Designing a minibinder for a Hymenobacter thioredoxin domain-containing protein

This site poses a mixed chemical problem. It spans helices, loops and a strand whose backbone offers hydrogen bonds, with greasy leucine, methionine and phenylalanine side chains lying among charges of both signs. A binder must cover the nonpolar surface without stranding polar groups away from water.

Target sequence: MKIIDTNDEGLRTLIHDYPRVLAKFTSSNCPICELLAPPFERFALDTTYQTTAFLRLDASENPVARKMMDTKVAPFFVSYCRGQLVECDTLRTEEEVLQMLRQLQGCTDTAAVPV

Starting binder, 90 residues: MEITRISEVEEGYIKIEFEVERGGRKVKRLSLIDLIKGEEEFLPMEFPEEVKRKIIREFIKKYKELKEKGKSKEEIIKELFKELKKLLNQ

Structure prediction before any mutation:
Amino acid sequence: MKIIDTNDEGLRTLIHDYPRVLAKFTSSNCPICELLAPPFERFALDTTYQTTAFLRLDASENPVARKMMDTKVAPFFVSYCRGQLVECDTLRTEEEVLQMLRQLQGCTDTAAVPV
Amino acid sequence: MEITRISEVEEGYIKIEFEVERGGRKVKRLSLIDLIKGEEEFLPMEFPEEVKRKIIREFIKKYKELKEKGKSKEEIIKELFKELKKLLNQ
């Protein structure tokens, strides 16, 4: 699936349009954001994740995304299962992104992830 | 579940950070609450809707009370943390 460049309003809508969503919050002058761009695109196109929406937001232009990051640095990743946030963190490697994706694949079309 | 931090990231916006264990891993989560609108900003806590509404209601009440008394941001956050723990029986 093509990566969706979006904003705070699009995030609010899109987390309910797909069964699973992985959002990447970026900033300017972010070498790790650039490092992770190719694997993020590769995962988005991988048929394993064909029902997962991959979103990209520029935190400098999106106040809610910025508030979610707060003092953390980009790239900040947030996953959603049926519109509910299930994991968030600054990630630095392809393997860390893949780990978050694996956790997200446990999300079904039913009941929210248990506490 | 462990609440790890509460902060006011902008006036009237409260961020709650917490960790849950899933599949033998600690997983970080957050909730962002807009105390002006009285609603959770698309980052809900993993609680029944009634529990979430009660948290928001009590946070608004406590926040307004302490702001009117001229309390510092640090004191307001400390009191909100106590209130959250009470509401969650922790």

Every structure and every effect on binding here is a computational judgement of a modelled interface, not a measurement. All replacements are in the binder, and each mutant is built from and compared with the parent sequence, meaning the best design so far.

1. Q: Up, down or flat: predicted binding after p.Leu43Gly/p.Met45Asn/p.Glu46Ser? A: Sharply up, and this mutant becomes the parent sequence. In the binder's loop, Leu43 and Met45 have no steady contacts, whereas Gly43 makes a backbone hydrogen bond with target Leu85 and Asn45 rests against target Gln84. Position 46 trades packing on target Val115 for a brush with Val113. Smaller side chains may let the loop approach the target strand, though the credit cannot be divided.

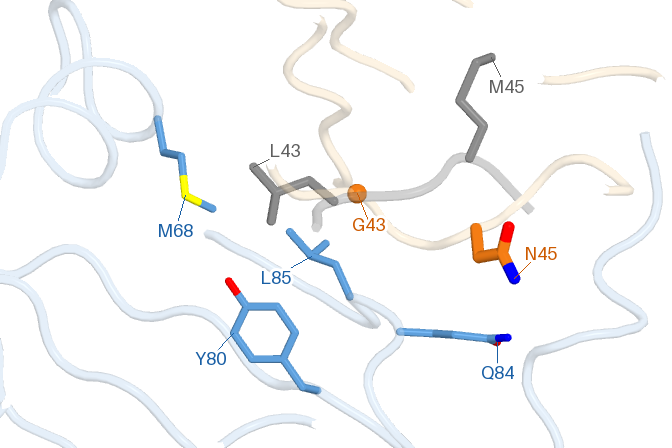
Binder p.Leu43Gly/p.Met45Asn by target Met68, Tyr80, Gln84 and Leu85, with old side chains gray, new ones orange and target residues blue. Dashes in these pictures mark polar contacts in a single prediction; the text follows the consensus of the predictions, so the two can differ.

2. Q: Does p.Glu17Lys/p.Arg25Leu/p.Leu88Phe compromise recognition of the target? A: Yes, predicted recognition suffers severely, and no reliable pose emerges. The parent's strand residues Glu17 and Arg25 form salt bridges with target Lys72 and Glu87, respectively. Lysine reverses the first charge and leucine erases the second, plausibly spoiling the electrostatic match. Binder Leu88, in a helix, has no steady contact to lose.

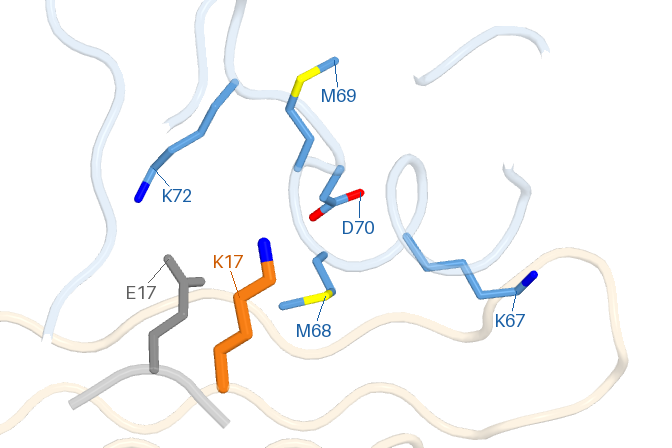
Binder p.Glu17Lys, overlaid on the parent pose, near target Asp70 and Lys72.

3. Q: Is p.Arg5Glu/p.Val9Phe/p.Lys28Leu likely to harm binding? A: Yes, it is predicted to be very harmful, leaving the placement uncertain. On the parent's strands, Arg5 grazes target Asp70, Val9 lies against target Lys67 and Asp70, and Lys28 pairs with target Asp89. The mutant removes positive charge near these acids and adds bulk at position 9; either could be responsible.

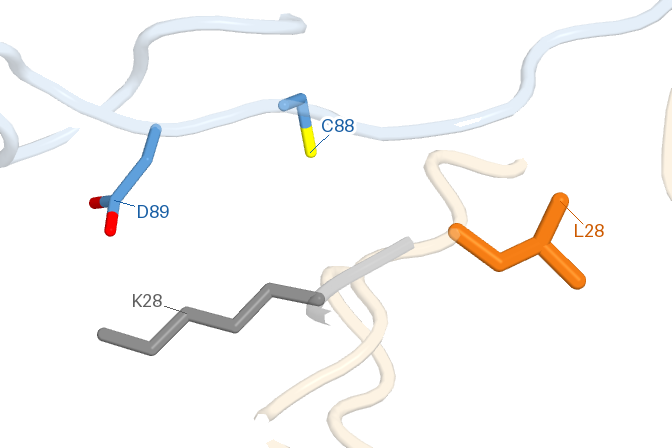
Binder p.Lys28Leu, overlaid on the parent pose, beside target Cys88 and Asp89.

4. Q: Is the interaction likely to be reinforced by p.Arg29Lys/p.Glu41Ile/p.Asn45Glu? A: No, it is predicted to be badly undermined. Binder Lys29 still touches target Val86 but lacks arginine's hydrogen bond to that backbone and its packing on target Leu85. Binder Ile41 keeps target Val64 but cannot pair with target Arg12, which binder Glu39 takes over. Binder Glu45 stays on target Gln84, while binder Glu17 loses target Lys72. The damage may be cumulative.

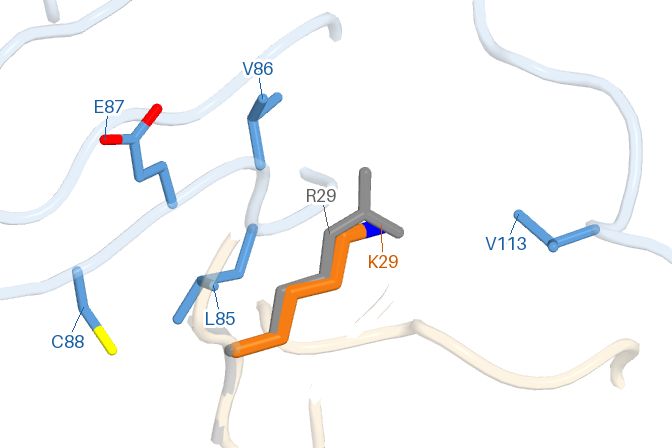
Binder p.Arg29Lys beside target Leu85, Val86 and Glu87.

5. Q: How does p.Glu10Lys/p.Arg25Tyr/p.Arg29Lys affect affinity for the target? A: Predicted affinity falls steeply, with no dependable pose. The parent's Glu10, on the first strand, forms salt bridges with target Arg66 and Lys67, so a lysine there probably meets repulsion. Binder Tyr25 cannot supply arginine's charge to target Glu87. Lys29 appears in a second unsuccessful mutant, but is again not tested alone.

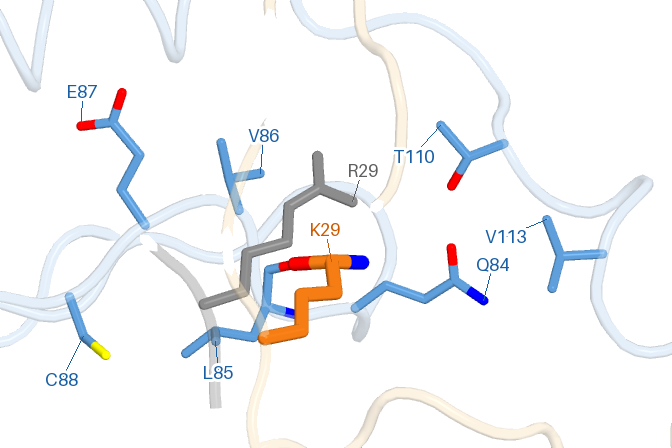
Binder p.Arg29Lys along target Gln84 to Cys88.

6. Q: Does p.Tyr13Asp/p.Val27Trp/p.Ser46Val render the binder less effective? A: Yes, far less effective in the prediction, which cannot place it with confidence. The parent's strand residues Tyr13 and Val27 lie against target Lys67 and Glu87, respectively, while its Ser46 only skims target Val113. Aspartate offers little surface for lysine's hydrocarbon stem, and tryptophan may crowd the paired strands.

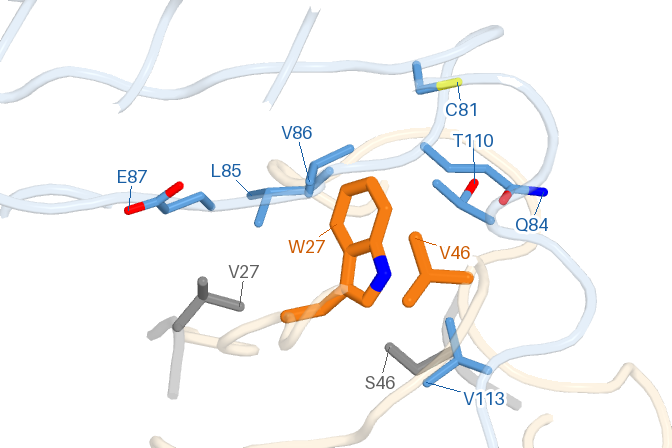
Binder p.Val27Trp/p.Ser46Val, overlaid on the parent pose, near target Leu85, Glu87 and Val113.

7. Q: Up, down or flat: predicted binding after p.Lys15Tyr/p.Leu32Ile/p.Phe42Ser? A: Far down, without a trustworthy pose. In the parent's sheet, Lys15 pairs with target Asp70 and Leu32 meets target Lys67; its loop residue Phe42 covers target Leu11, Arg12 and Val64. The mutant changes charge, branching and nonpolar cover together, so the cause remains open.

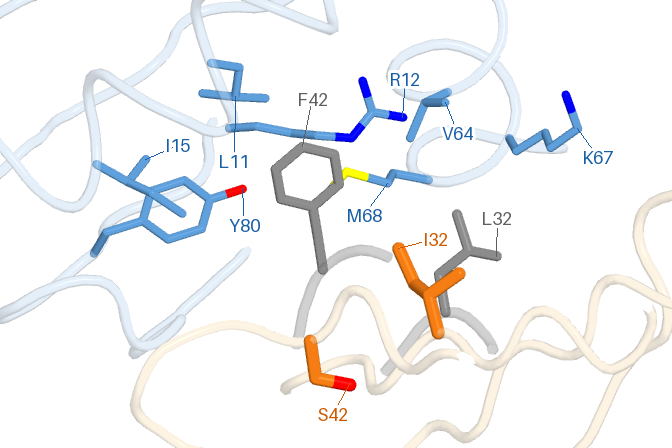
Binder p.Leu32Ile/p.Phe42Ser, overlaid on the parent pose, near target Leu11, Arg12, Val64 and Lys67.

8. Q: Does p.Tyr13Leu/p.Val27Ile/p.Leu30Ile compromise recognition of the target? A: Yes, predicted recognition is compromised. Binder Leu30 reaches from the third strand to target Met68, Phe76, Leu85 and Cys88. Isoleucine, which branches nearer the backbone, misses Phe76, suggesting that shape matters in this hydrophobic patch. Binder Leu13 keeps target Lys67 and binder Ile27 adds target Gln103, but the salt bridge from binder Glu17 to target Lys72 disappears.

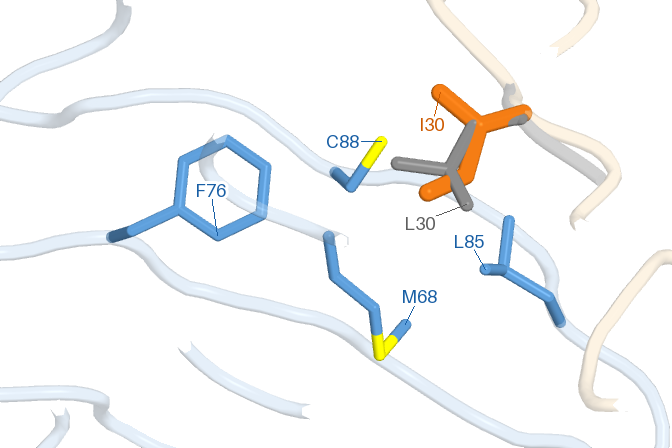
Binder p.Leu30Ile among target Met68, Phe76, Leu85 and Cys88.

9. Q: Is p.Pro44Ala/p.Phe47Leu/p.Arg53Lys likely to harm binding? A: No, a large benefit is predicted, and this becomes the parent sequence. Binder Pro44 sits on target Leu85, whereas Ala44 meets target Met68. Binder Gly43 switches its hydrogen bond from target Leu85 to Tyr80, and binder Ser46 settles onto Leu85, although binder Glu41 lets go of target Arg12. Removing proline's constraint may let the loop reseat. Binder positions 47 and 53 have no steady contacts before or after, but could contribute indirectly.

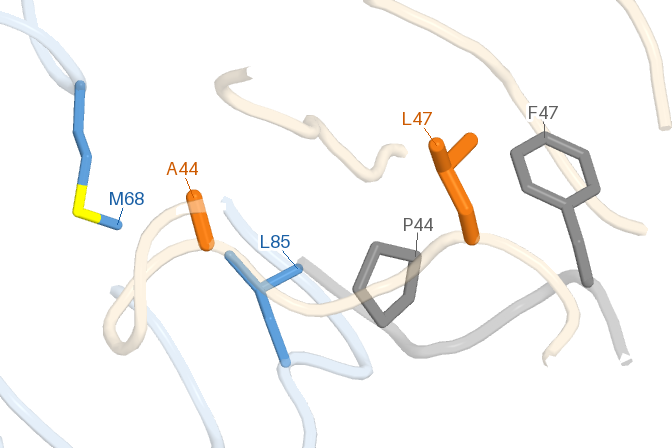
Binder p.Pro44Ala/p.Phe47Leu near target Met68 and Leu85, with the old binder overlaid on the new pose.

10. Q: Is the interaction likely to be reinforced by p.Tyr13Trp/p.Phe42Pro/p.Ile77Glu? A: Yes, it is predicted to be reinforced, and the mutant is now the parent sequence. Binder Trp13 keeps an aromatic face on target Lys67. Where binder Phe42 touches target Asp8, Leu11, Arg12 and Val64, Pro42 retains only Arg12, but binder Glu41 regains its salt bridge to that arginine. Binder helix position 77 stays out of steady contact. Proline may stiffen the loop usefully; the contacts alone do not explain the gain.

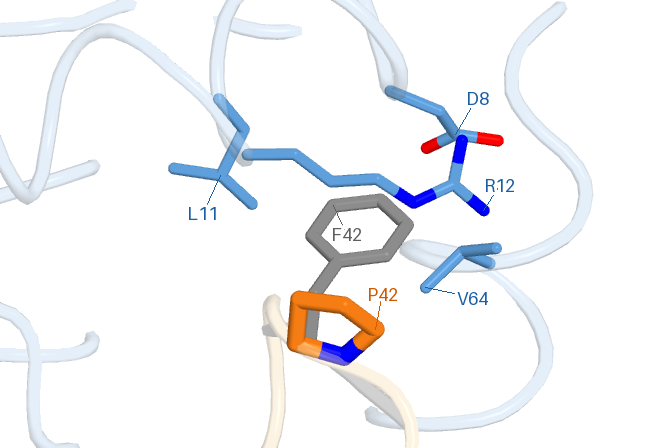
Binder p.Phe42Pro by target Asp8, Leu11, Arg12 and Val64.

11. Q: How does p.Lys28Tyr/p.Glu41Gln/p.Ala44Trp affect affinity for the target? A: Predicted affinity drops greatly. Binder Tyr28 keeps the backbone hydrogen bond with target Cys88 and touches target Lys72, but gives up the salt bridge to target Asp89. Neutral binder Gln41 loses the one to target Arg12. Binder Trp44 leaves target Met68 and merely grazes Gln84, perhaps too large for alanine's place. Binder Glu17 and Gly43 also lose their links to target Lys72 and Tyr80.

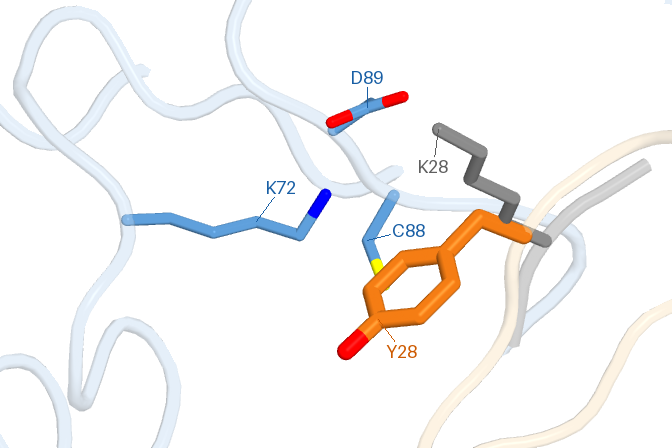
Binder p.Lys28Tyr beside target Lys72, Cys88 and Asp89.

12. Q: Does p.Val9Asp/p.Lys15Tyr/p.Arg22Asn render the binder less effective? A: Yes, it is predicted to be much less effective, with no convincing pose. The parent's Val9 and Lys15 both touch target Asp70, and its Arg22 hydrogen-bonds to the backbone of target Gln103. Putting an acid near Asp70 while removing its lysine partner plausibly makes that neighbourhood unfavorable.

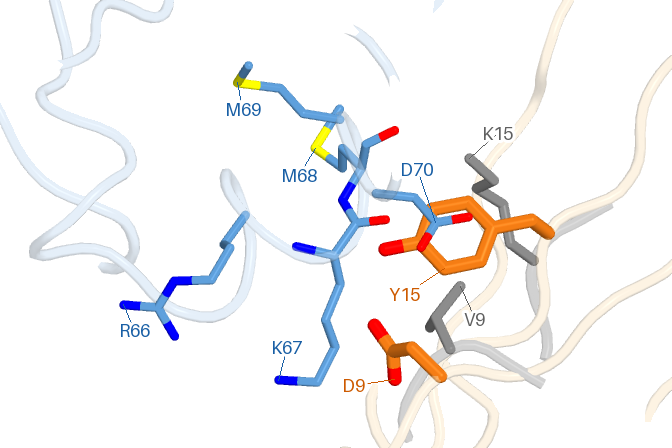
Binder p.Val9Asp/p.Lys15Tyr, overlaid on the parent pose, near target Lys67 and Asp70.

13. Q: Up, down or flat: predicted binding after p.Glu17Leu/p.Arg22Gly/p.Glu41Asp? A: Steeply down, and the binder's position is unresolved. Binder Leu17 cannot replace glutamate's salt bridge with target Lys72, and the shorter binder Asp41 may fall short of target Arg12. Glycine at binder position 22, where arginine bonds to target Gln103, could also loosen the second strand.

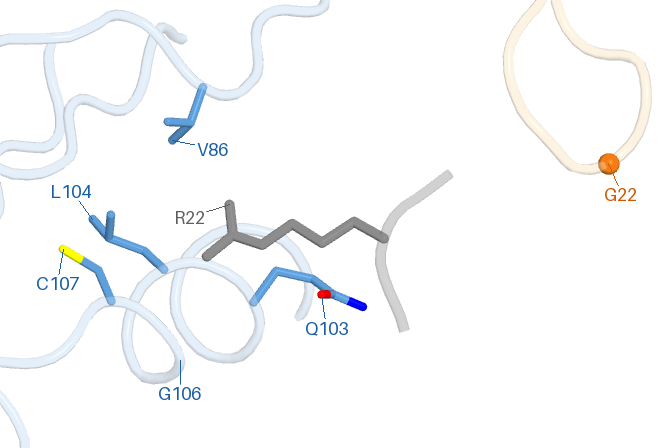
Binder p.Arg22Gly, overlaid on the parent pose, near target Val86 and Gln103.

14. Q: Does p.Arg22Trp/p.Arg29Ile/p.Asn45Asp compromise recognition of the target? A: No, predicted recognition is essentially unaffected, and the parent sequence stays. Binder Trp22 spreads over target Val86, Gln103, Leu104, Val113 and Pro114, with a backbone hydrogen bond to Gln103. Binder Ile29 holds target Leu85 and Val86 without arginine's hydrogen bond, and binder Asp45 preserves asparagine's backbone bond to target Leu85. Gains and losses may cancel, or these positions may simply be tolerant.

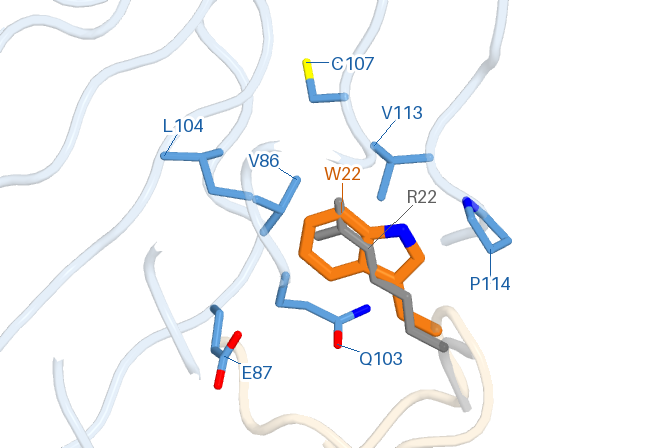
Binder p.Arg22Trp by target Val86, Gln103, Leu104, Val113 and Pro114.

15. Q: Is p.Ser7Tyr/p.Val9Asn/p.Ala44Tyr likely to harm binding? A: Yes, serious harm is predicted, and no credible pose is found. The parent's Ser7 only brushes target Asp70, its Val9 rests on target Lys67 and Asp70, and its Ala44 meets target Met68. Asparagine suits a strand less well than valine, and tyrosine at 44 may, like tryptophan, be too bulky.

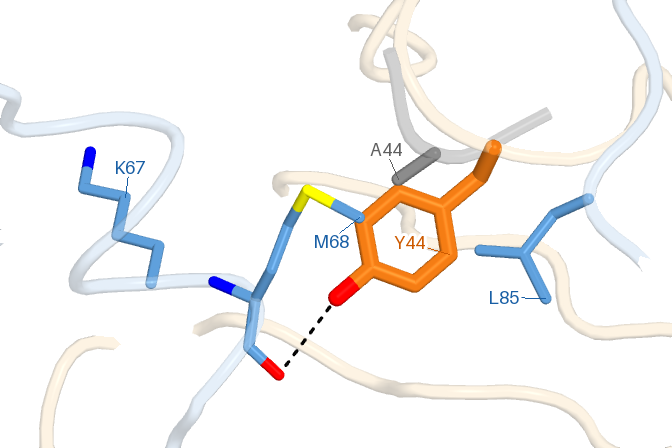
Binder p.Ala44Tyr, overlaid on the parent pose, near target Lys67, Met68 and Leu85.

16. Q: Is the interaction likely to be reinforced by p.Lys15Glu/p.Arg22Ala/p.Gly43Ala? A: No, it is predicted to stay much as it is, so the parent sequence is kept. Binder Glu15 touches target Met68 and puts a like charge near target Asp70, yet binder Arg5 and Ser7 now engage that aspartate, perhaps compensating for the lost lysine. Binder Ala22 bonds to target Gln103 through its backbone. Binder Ala43 keeps glycine's bond to target Tyr80 and adds packing on target Leu11.

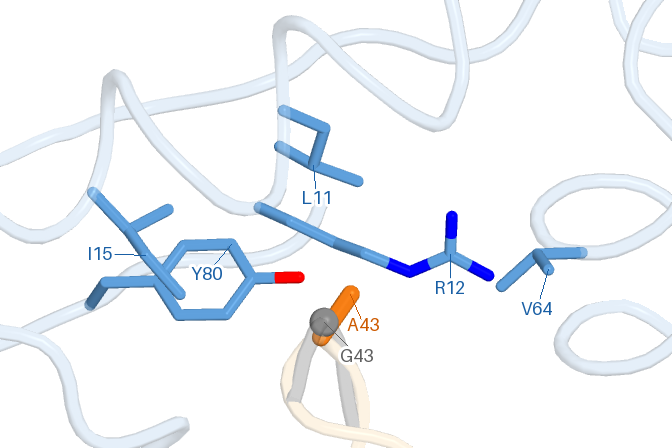
Binder p.Gly43Ala by target Leu11, Ile15, Val64 and Tyr80.

The best design overall is mutant 10, which also carries the replacements of mutants 1 and 9. Its modelled interface is confident, and it is predicted to bind far better than the starting binder.

Final sequence: MEITRISEVEEGWIKIEFEVERGGRKVKRLSLIDLIKGEEEPGANSLPEEVKKKIIREFIKKYKELKEKGKSKEEIEKELFKELKKLLNQ

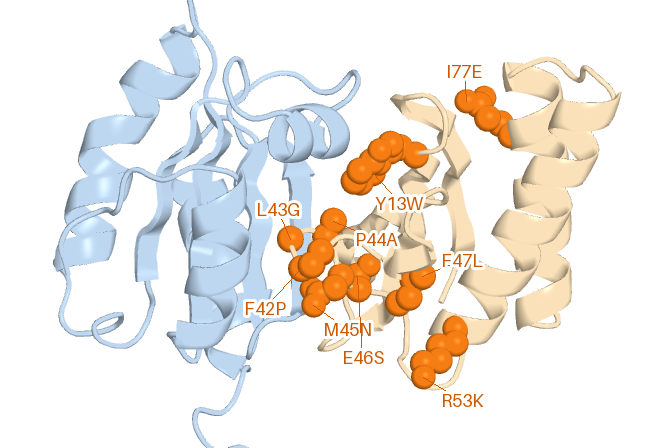
The whole final complex, with the target pale blue, the binder pale orange and side chains that differ from the start as orange spheres.

What does this target want? Since replacements come in groups, the preferences are inferences. The predictions favor a binder strand running along target Leu85 to Asp89, with Lys28 bonding to the Cys88 backbone and pairing with Asp89, and Leu30 filling the patch around target Met68 and Phe76. Binder position 29 appears to need a side chain that covers target Leu85 and Val86, as arginine and isoleucine do. Around target Lys67, they favor binder Val9, Leu32 and an aromatic residue at 13.

The favored charges are complementary: binder Glu10, Glu17 and Glu41 face target Lys67, Lys72 and Arg12, and target Asp70 has a basic partner, whether binder Lys15 or Arg5. The favored binder loop is compact, with Pro42, glycine or alanine at 43, Ala44, asparagine or aspartate at 45, and Ser46, allowing backbone bonds to target Tyr80 and Leu85. Binder position 22 accepts alanine, arginine or tryptophan. The predictions argue against aromatic bulk at binder position 44, isoleucine at 30, replacing Val9, and removing salt bridges without supplying another partner.